User: Which surface of the target, a YcfA family protein from Candidatus Bipolaricaulota, does this minibinder cover?
Target sequence: MLSKNLKKRLAKLKRNPKHVRFDQLDALLRAAGFTLRGVHGSHYYYKRGKKLITLVKPHGGRKFCAPQDVKDLVRYLEHEVNSHEEEL
Starting binder: MNYIELLKDEALTVIFKLDPELVFGTFKKEVSEKELGEKIVEVDKIAKEKGFSGPIIYDFEYN

Predicted starting complex, target first:
């Protein structure tokens, strides 16, 4: 159930990575089971078990995350969701 | 596998994989919360200097 909803979110972001706000990526990571571990400057880092992923919050008046950051995050999470050999 | 070693010390090894481009770190021993934040920022700076801009993935391999 959660995994199916996450796949739909990932597909949407993959098609439209140019207008993604930081709050959308935060929500995506939380939906994937990550929790915010800490913040250092503009670096937010999220943890799930023995994995940690970093995001950089847009600054300098920018509204949207860099499209490449969105694409890279979606690519990573797709591999985690689609993994045949789930680590549990 | 093509990769570049970005950083290696007693606690942390970081590589930049080139196909697909991703940066991975491995923490081999526990560090303080302050040091964790400092390492994350340091690694991001090094990765950007090598042309990587994106999320960085870390594994923790200690018991």
């Amino acid at each position: 159930m959660l995994s199916k909803n996450l796949k739909k979110r990932l597909a949407k972001l993959k098609r439209n990575p140019k207008h993604v706000r930081f709050d959308q990526l935060d929500a995506l990571l939380r939906a994937a089971g990550f929790t915010l571990r800490g913040v250092h400057g503009s670096h937010y880092y999220y943890k799930r078990g023995k994995k940690l992923i970093t995001l950089v919050k847009p600054h300098g008046g920018r509204k949207f995350c860099a499209p490449q950051d969105v694409k890279d995050l979606v690519r990573y999470l797709e591999h985690e969701v689609n993994s045949h050999e789930e680590e549990l | 596998m093509n990769y570049i070693e970005l950083l290696k010390d007693e606690a942390l090894t970081v590589i930049f994989k080139l196909d697909p481009e991703l940066v991975f770190g491995t923490f081999k021993k526990e560090v303080s919360e302050k040091e964790l934040g400092e390492k994350i920022v340091e690694v991001d700076k090094i990765a950007k200097e090598k042309g990587f801009s994106g999320p960085i993935i870390y594994d923790f391999e200690y018991n």

Reply: It covers part of a sheet and a neighboring helix. The binder's fourth strand pairs with the target strand carrying Leu52 and Thr54, and its first helix lies over the target's Arg37, His43 and Tyr45. Two binder loops reach the target helix bearing Asp69, Asp72 and Arg75. All structures here are modeled, so every effect on binding is a prediction, not a measurement.

User: Taking the starting binder as the baseline, what does D44E+D59L do? Its Asp44 hydrogen-bonds to the target's His43, and Asp59 forms a salt bridge with Lys51.

Reply: This mutant is predicted to bind much worse. Glu44 keeps the hydrogen bond, while Leu59 only rests against Lys51. Leaving that lysine without a polar partner may cost something, as may the longer side chain at 44.

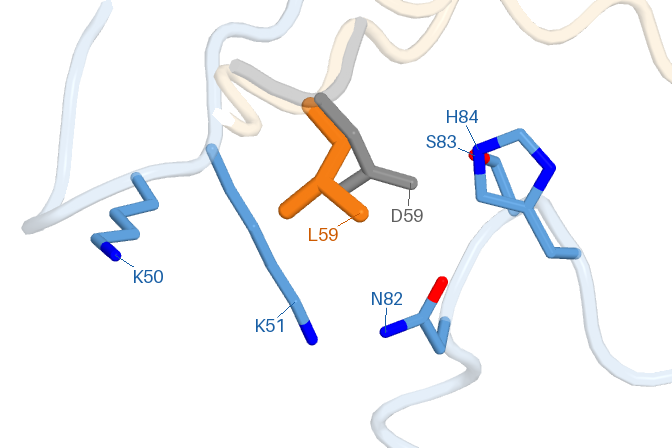
D59L near the target's Lys50 and Lys51, with the old side chain gray, the new one orange and target residues blue. These views use one predicted model apiece and draw its polar contacts as dashes; a bond that most other predictions lack is treated as absent in the text.

User: And P20N+D44E+I56L? Besides the Asp44 contact, binder Pro20 lies against the target's Arg75, and Ile56 makes backbone hydrogen bonds with Thr54.

Reply: Predicted binding is sharply reduced. The bonds to Thr54 and His43 survive, and Asn20 takes over a backbone bond to Arg75 from binder Glu21, so the contacts explain little. Both mutants share D44E, making it a suspect.

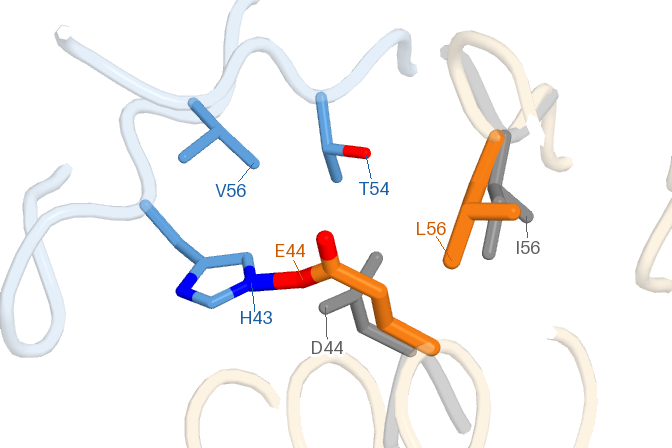
I56L and D44E beside the target's His43, Thr54 and Val56.

User: What about E21K+S53N+Y58D? Binder Glu21 has that bond to Arg75, Ser53 grazes the target's Gln68 and Asp69, and Tyr58 pairs with Leu52 while covering Leu52 and Thr54.

Reply: It is predicted to be strongly deleterious, and no reliable bound arrangement emerges. Replacing a ring with a short acid over a nonpolar patch is a plausible cause.

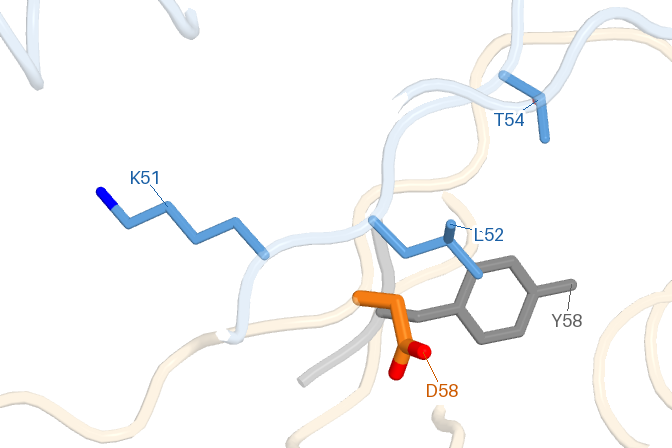
Y58D with the target's Lys51, Leu52 and Thr54.

User: L36A+F60K changes binder Leu36, a helix residue against the target's Tyr45, and Phe60, a strand residue against Lys47, Lys50 and Leu52. How does it fare?

Reply: It is predicted to bind far worse, with the binder's placement uncertain. Alanine probably leaves Tyr45 poorly covered, and Lys60 would add positive charge among the target's lysines.

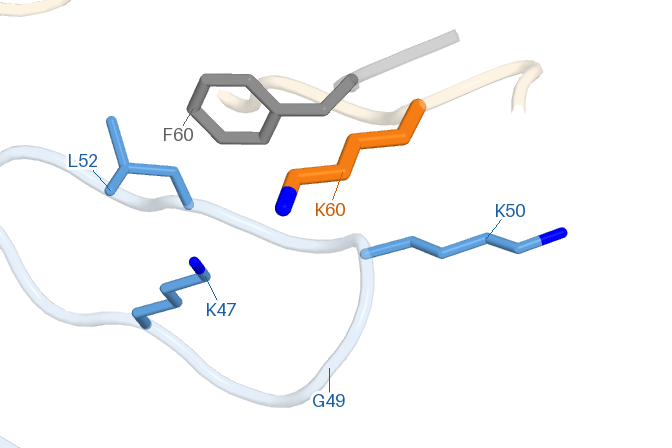
F60K among the target's Lys47, Lys50 and Leu52.

User: And I40V+I56M? Binder Ile40 sits on the target's His43, Tyr45, Leu52 and Thr54, and Ile56 pairs with Thr54.

Reply: Predicted binding is essentially unchanged, so the baseline stays. Val40 loses only Leu52, and Met56 keeps the backbone bonds, which need no particular side chain.

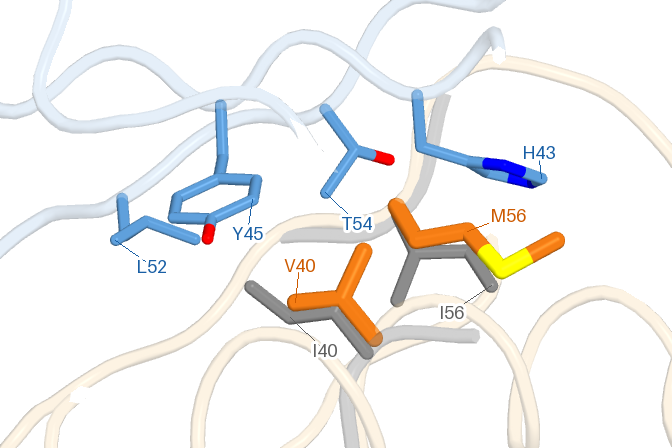
I40V and I56M with the target's His43, Tyr45, Leu52 and Thr54.

User: In G54K+I57Y, the binder's loop residue Gly54 starts out skimming the target's Asp69 and Asp72, and Ile57 touches Ile53 and Tyr76. What happens?

Reply: The pair is predicted to impair binding. Lys54 gains a salt bridge to Asp69 and Tyr57 keeps both partners, but binder Pro55 loses Asp72 and Ile40 loses Thr54. The added bulk may shift the binder.

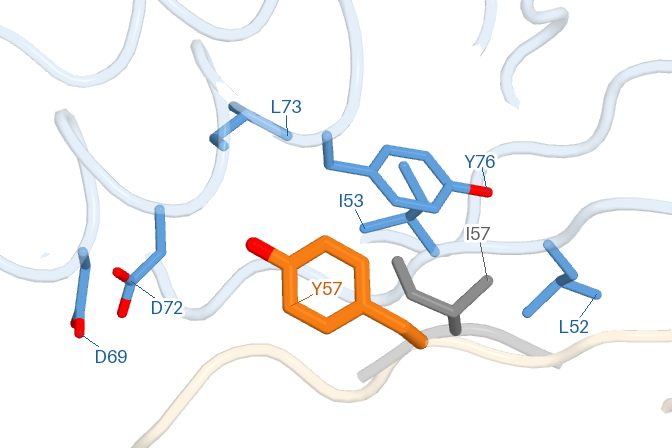
I57Y near the target's Ile53, Leu73 and Tyr76.

User: How about E33R+Y58I? Binder Glu33 forms a salt bridge with the target's Arg37, and Tyr58 covers Leu52 and Thr54.

Reply: The mutant is predicted to bind much worse. Arg33 puts a like charge beside Arg37, and Ile58 no longer reaches Thr54. Either could contribute.

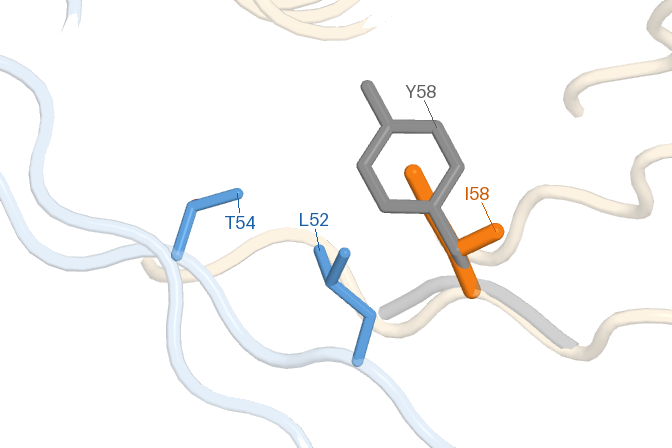
Y58I beside the target's Leu52 and Thr54.

User: What of L36R+E38A, where binder Leu36 rests on the target's Tyr45 and Glu38 brushes His40?

Reply: Predicted binding is greatly reduced, and the model settles on no trustworthy complex. An arginine at 36 would bring charge into a nonpolar contact near the target's Arg37, probably a poor fit.

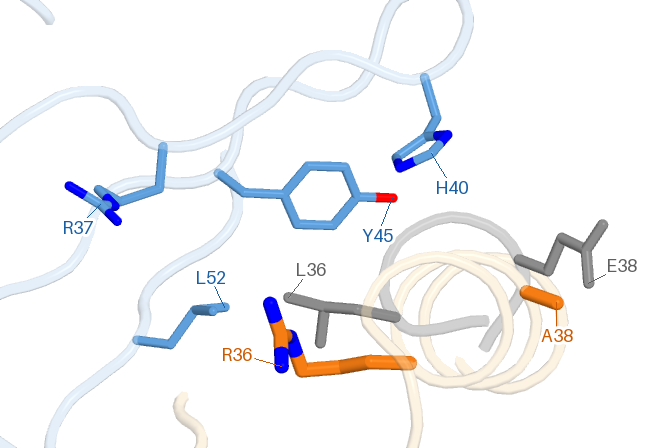
L36R and E38A with the target's Arg37, His40 and Tyr45.

User: And L22H+L36F+F60M? Binder Leu22 hardly reaches the target's Asp72 and Arg75, Leu36 meets Tyr45, and Phe60 meets Lys47, Lys50 and Leu52.

Reply: It is predicted to be deleterious. His22 hydrogen-bonds to Arg75 and Phe36 spreads onto Arg37 and Leu52, while Met60 gives up Lys47 and Leu52. The new contacts apparently do not offset that loss, or the ring crowds position 36.

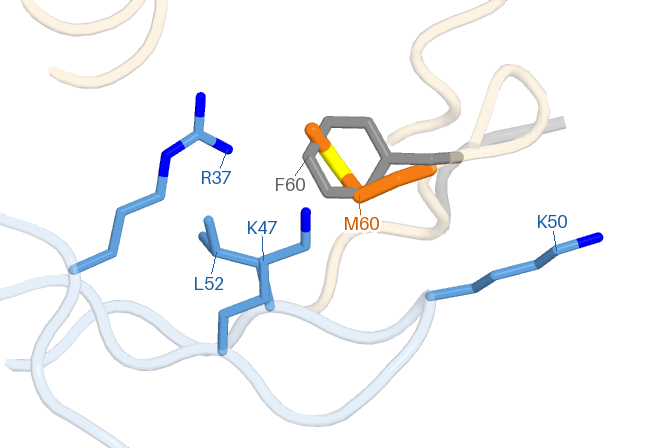
F60M with the target's Lys47, Lys50 and Leu52.

User: What does E33Q+E38K+Y62E do? Binder Glu33 pairs with the target's Arg37, while Glu38 and Tyr62 only graze His40 and Lys50, respectively.

Reply: This one is predicted to bind worse. Lys38 stays peripheral and Glu62 touches Lys50, but Gln33 trades the salt bridge for a hydrogen bond to Arg37's backbone. That suggests the negative charge at 33 matters.

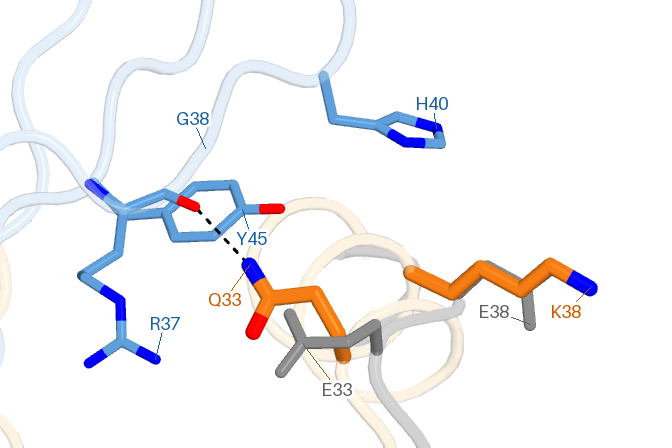
E33Q and E38K near the target's Arg37 and His40.

User: How about L22M+L36Q+D59E? Binder Leu22 skims the target's Asp72 and Arg75, Leu36 lies on Tyr45, and Asp59 bridges to Lys51.

Reply: Predicted binding is reduced. Met22 and Glu59 behave like their predecessors, but Gln36 leaves Tyr45, and binder Ile40 loses Thr54. Weaker helix packing is the likeliest explanation.

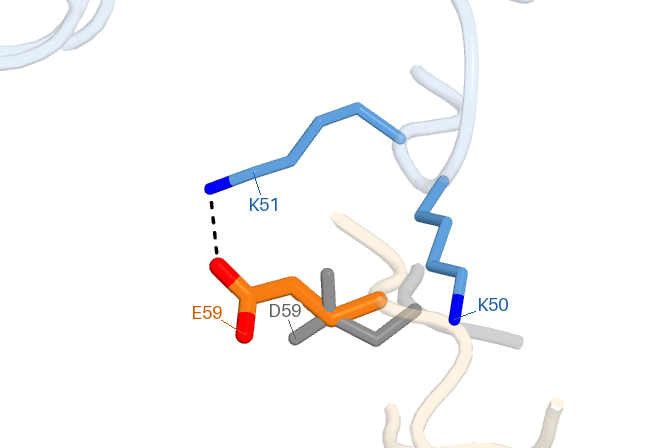
D59E beside the target's Lys50 and Lys51.

User: And F16Y+P55I? Binder Phe16 has no lasting target contact, and Pro55 sits in a loop against the target's Asp69, Asp72 and Leu73.

Reply: The mutant is predicted to bind better and becomes the baseline. Ile55 keeps those partners and adds a backbone hydrogen bond to Asp72, plausibly because it has the amide hydrogen that proline lacks. Tyr16 stays off the interface, though an indirect effect is possible.

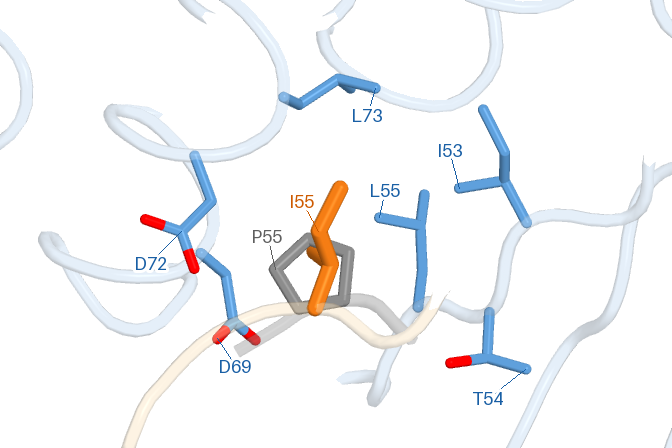
P55I with the target's Asp69, Asp72 and Leu73.

User: What does P20E+E38Q+D59S do to that baseline? Binder Pro20 now just brushes the target's Arg75, Glu38 brushes His40, and Asp59 bridges to Lys51.

Reply: Predicted binding is improved, and all three changes carry forward. Glu20 makes a backbone hydrogen bond to Arg75, Ser59 hydrogen-bonds to Lys51, and Gln38 remains marginal. Binder Leu22 also settles on Asp72 and Tyr76. A firmer hold on the target helix may help, and the Lys51 salt bridge seems dispensable.

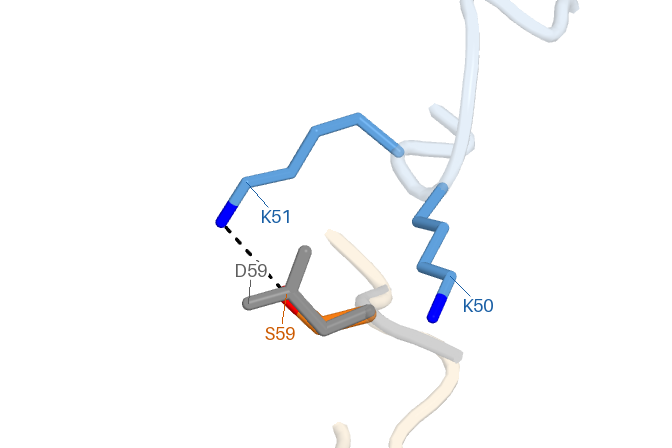
D59S beside the target's Lys50 and Lys51.

User: Then E20D+L22V+Y58L? Binder Glu20 and Leu22 have those helix contacts, and Tyr58 still covers the target's Leu52 and Thr54.

Reply: The combination is predicted to impair binding. Asp20 keeps its bond, but Val22 falls out of contact, Leu58 misses Thr54, and binder Ser59 loses Lys51. The smaller side chains probably cannot span these gaps.

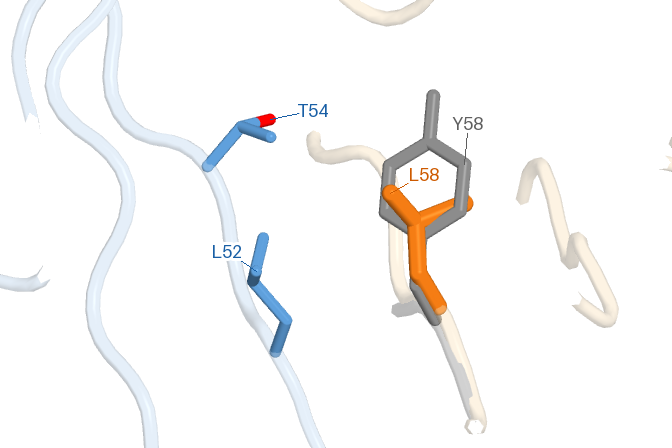
Y58L with the target's Leu52 and Thr54.

User: What about K39Y+D44A+K50H? All are in the binder's first helix, where Lys39 and Lys50 make no steady target contact and Asp44 hydrogen-bonds to the target's His43.

Reply: It is predicted to be beneficial, making this the new baseline. Tyr39 and His50 stay clear of the target, and Ala44 scarcely meets His43. Binder Ser53 now hydrogen-bonds to Asp72 and Gly54 to Thr54, although Ile55 loses its bond to Asp72. A small residue at 44 may let the loop reseat, but its effect is not isolated.

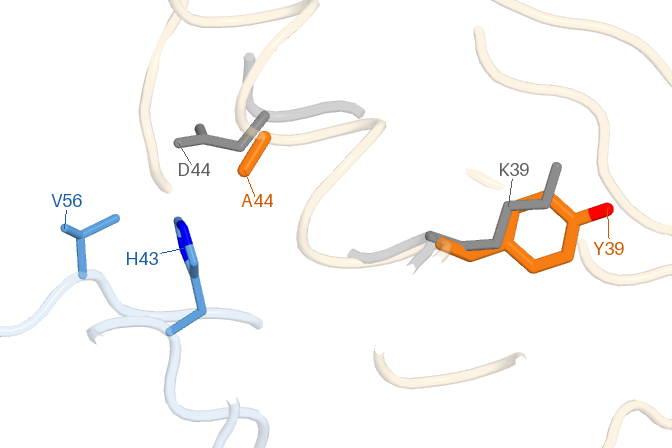
D44A and K39Y, shown with the target's His43 and Val56.

User: And I40H+F60L? Binder Ile40 now rests on the target's Tyr45 and Thr54, and Phe60 on Lys47, Lys50 and Leu52.

Reply: This mutant is predicted to bind far worse. His40 in the binder adds hydrogen bonds to His43 and Thr54, but Leu60 loses Leu52 and Ser53 leaves Asp72. Burying a polar ring may cost more than its bonds return.

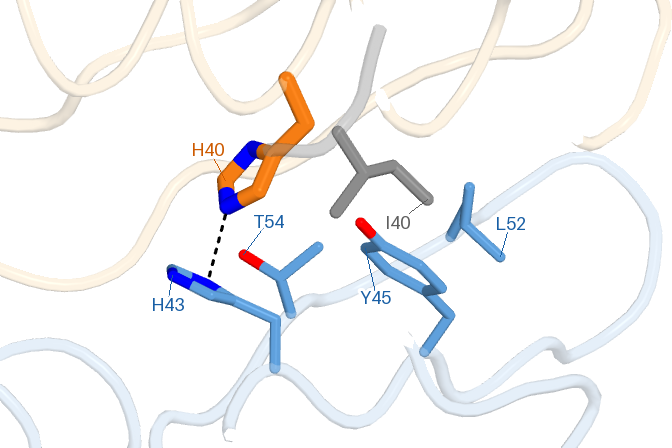
I40H with the target's His43, Tyr45, Leu52 and Thr54.

User: How does E20L+E21K+E33D fare? Binder Glu20 bonds through its backbone to the target's Arg75, Glu21 grazes Arg75, and Glu33 pairs with Arg37.

Reply: It is predicted to be neutral and is not kept. Leu20 preserves the backbone bond, Lys21 stays peripheral, and Asp33 retains the salt bridge. Either acid seems to serve at 33.

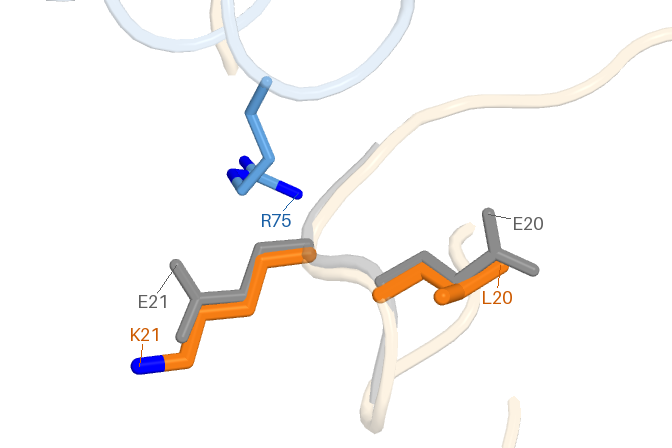
E20L and E21K near the target's Arg75.

User: What about A44T+S53R? Binder Ala44 only skims the target's His43, and Ser53 hydrogen-bonds to Asp72.

Reply: Predicted binding is reduced. Thr44 presses on His43, Arg53 makes no salt bridge with Asp72, and binder Gly54 loses its bonds to Thr54 and Asp69. Extra bulk at either site may unseat the loop.

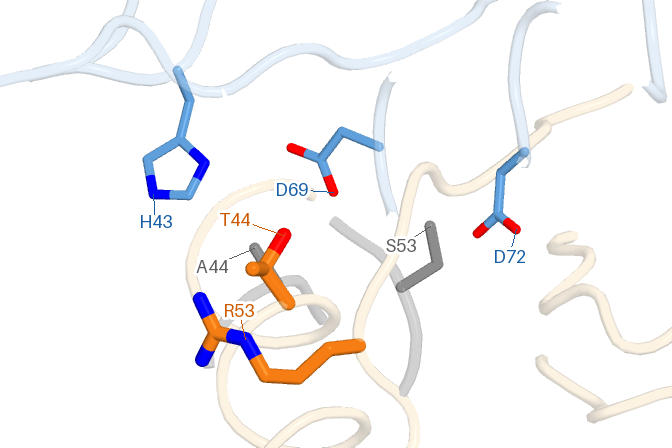
S53R and A44T with the target's His43, Asp69 and Asp72.

User: And S59D+F60E? Binder Ser59 hydrogen-bonds to the target's Lys51, and Phe60 lies against Lys47, Lys50 and Leu52.

Reply: Predicted binding is about unchanged, so the baseline stands. Asp59 and Glu60 form salt bridges with Lys51 and Lys47, which may make up for the lost ring contact with Leu52.

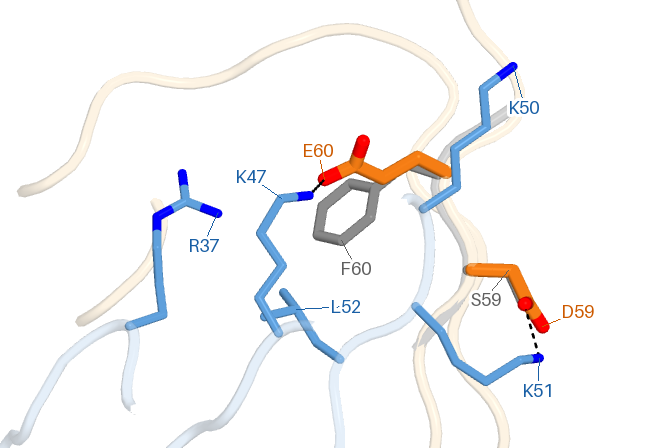
F60E and S59D with the target's Lys47, Lys50, Lys51 and Leu52.

User: Which design is best overall?

Reply: The one carrying F16Y+P20E+E38Q+K39Y+D44A+K50H+P55I+D59S. It is predicted to bind far better than the start, with a confidently modeled interface.
Final binder: MNYIELLKDEALTVIYKLDEELVFGTFKKEVSEKELGQYIVEVAKIAKEHGFSGIIIYSFEYN

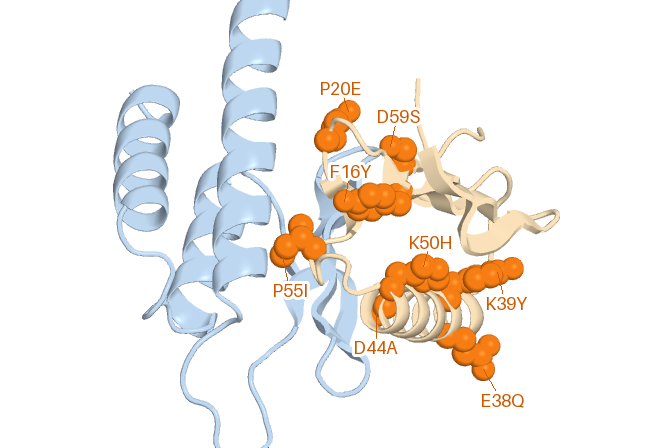
The final complex, with the target pale blue, the binder pale orange and side chains that differ from the start as orange spheres.

User: So what does this target want from a binder?

Reply: The changes always come in groups, so individual preferences are inferences. The predictions favor a binder strand whose positions 56, 58 and 60 pair with the target's Thr54, Leu52 and Lys50. Tyrosine suits 58, covering both Leu52 and Thr54, and a small polar residue suits 59, beside Lys51. Position 60 takes phenylalanine, or glutamate alongside Asp59.

On the binder's helix, they favor an acid at 33 facing the target's Arg37, leucine at 36 and isoleucine or valine at 40 over Tyr45, and alanine at 44. Against the target's helix, they favor leucine at 22, isoleucine at 55 and 57, and a compact Ser53 and Gly54 near Asp69 and Asp72.

They disfavor positive charge at 33, 36 or 60, polar residues at 36 or 40, smaller side chains at 58, glutamate at 44, and long basic residues at 53 or 54.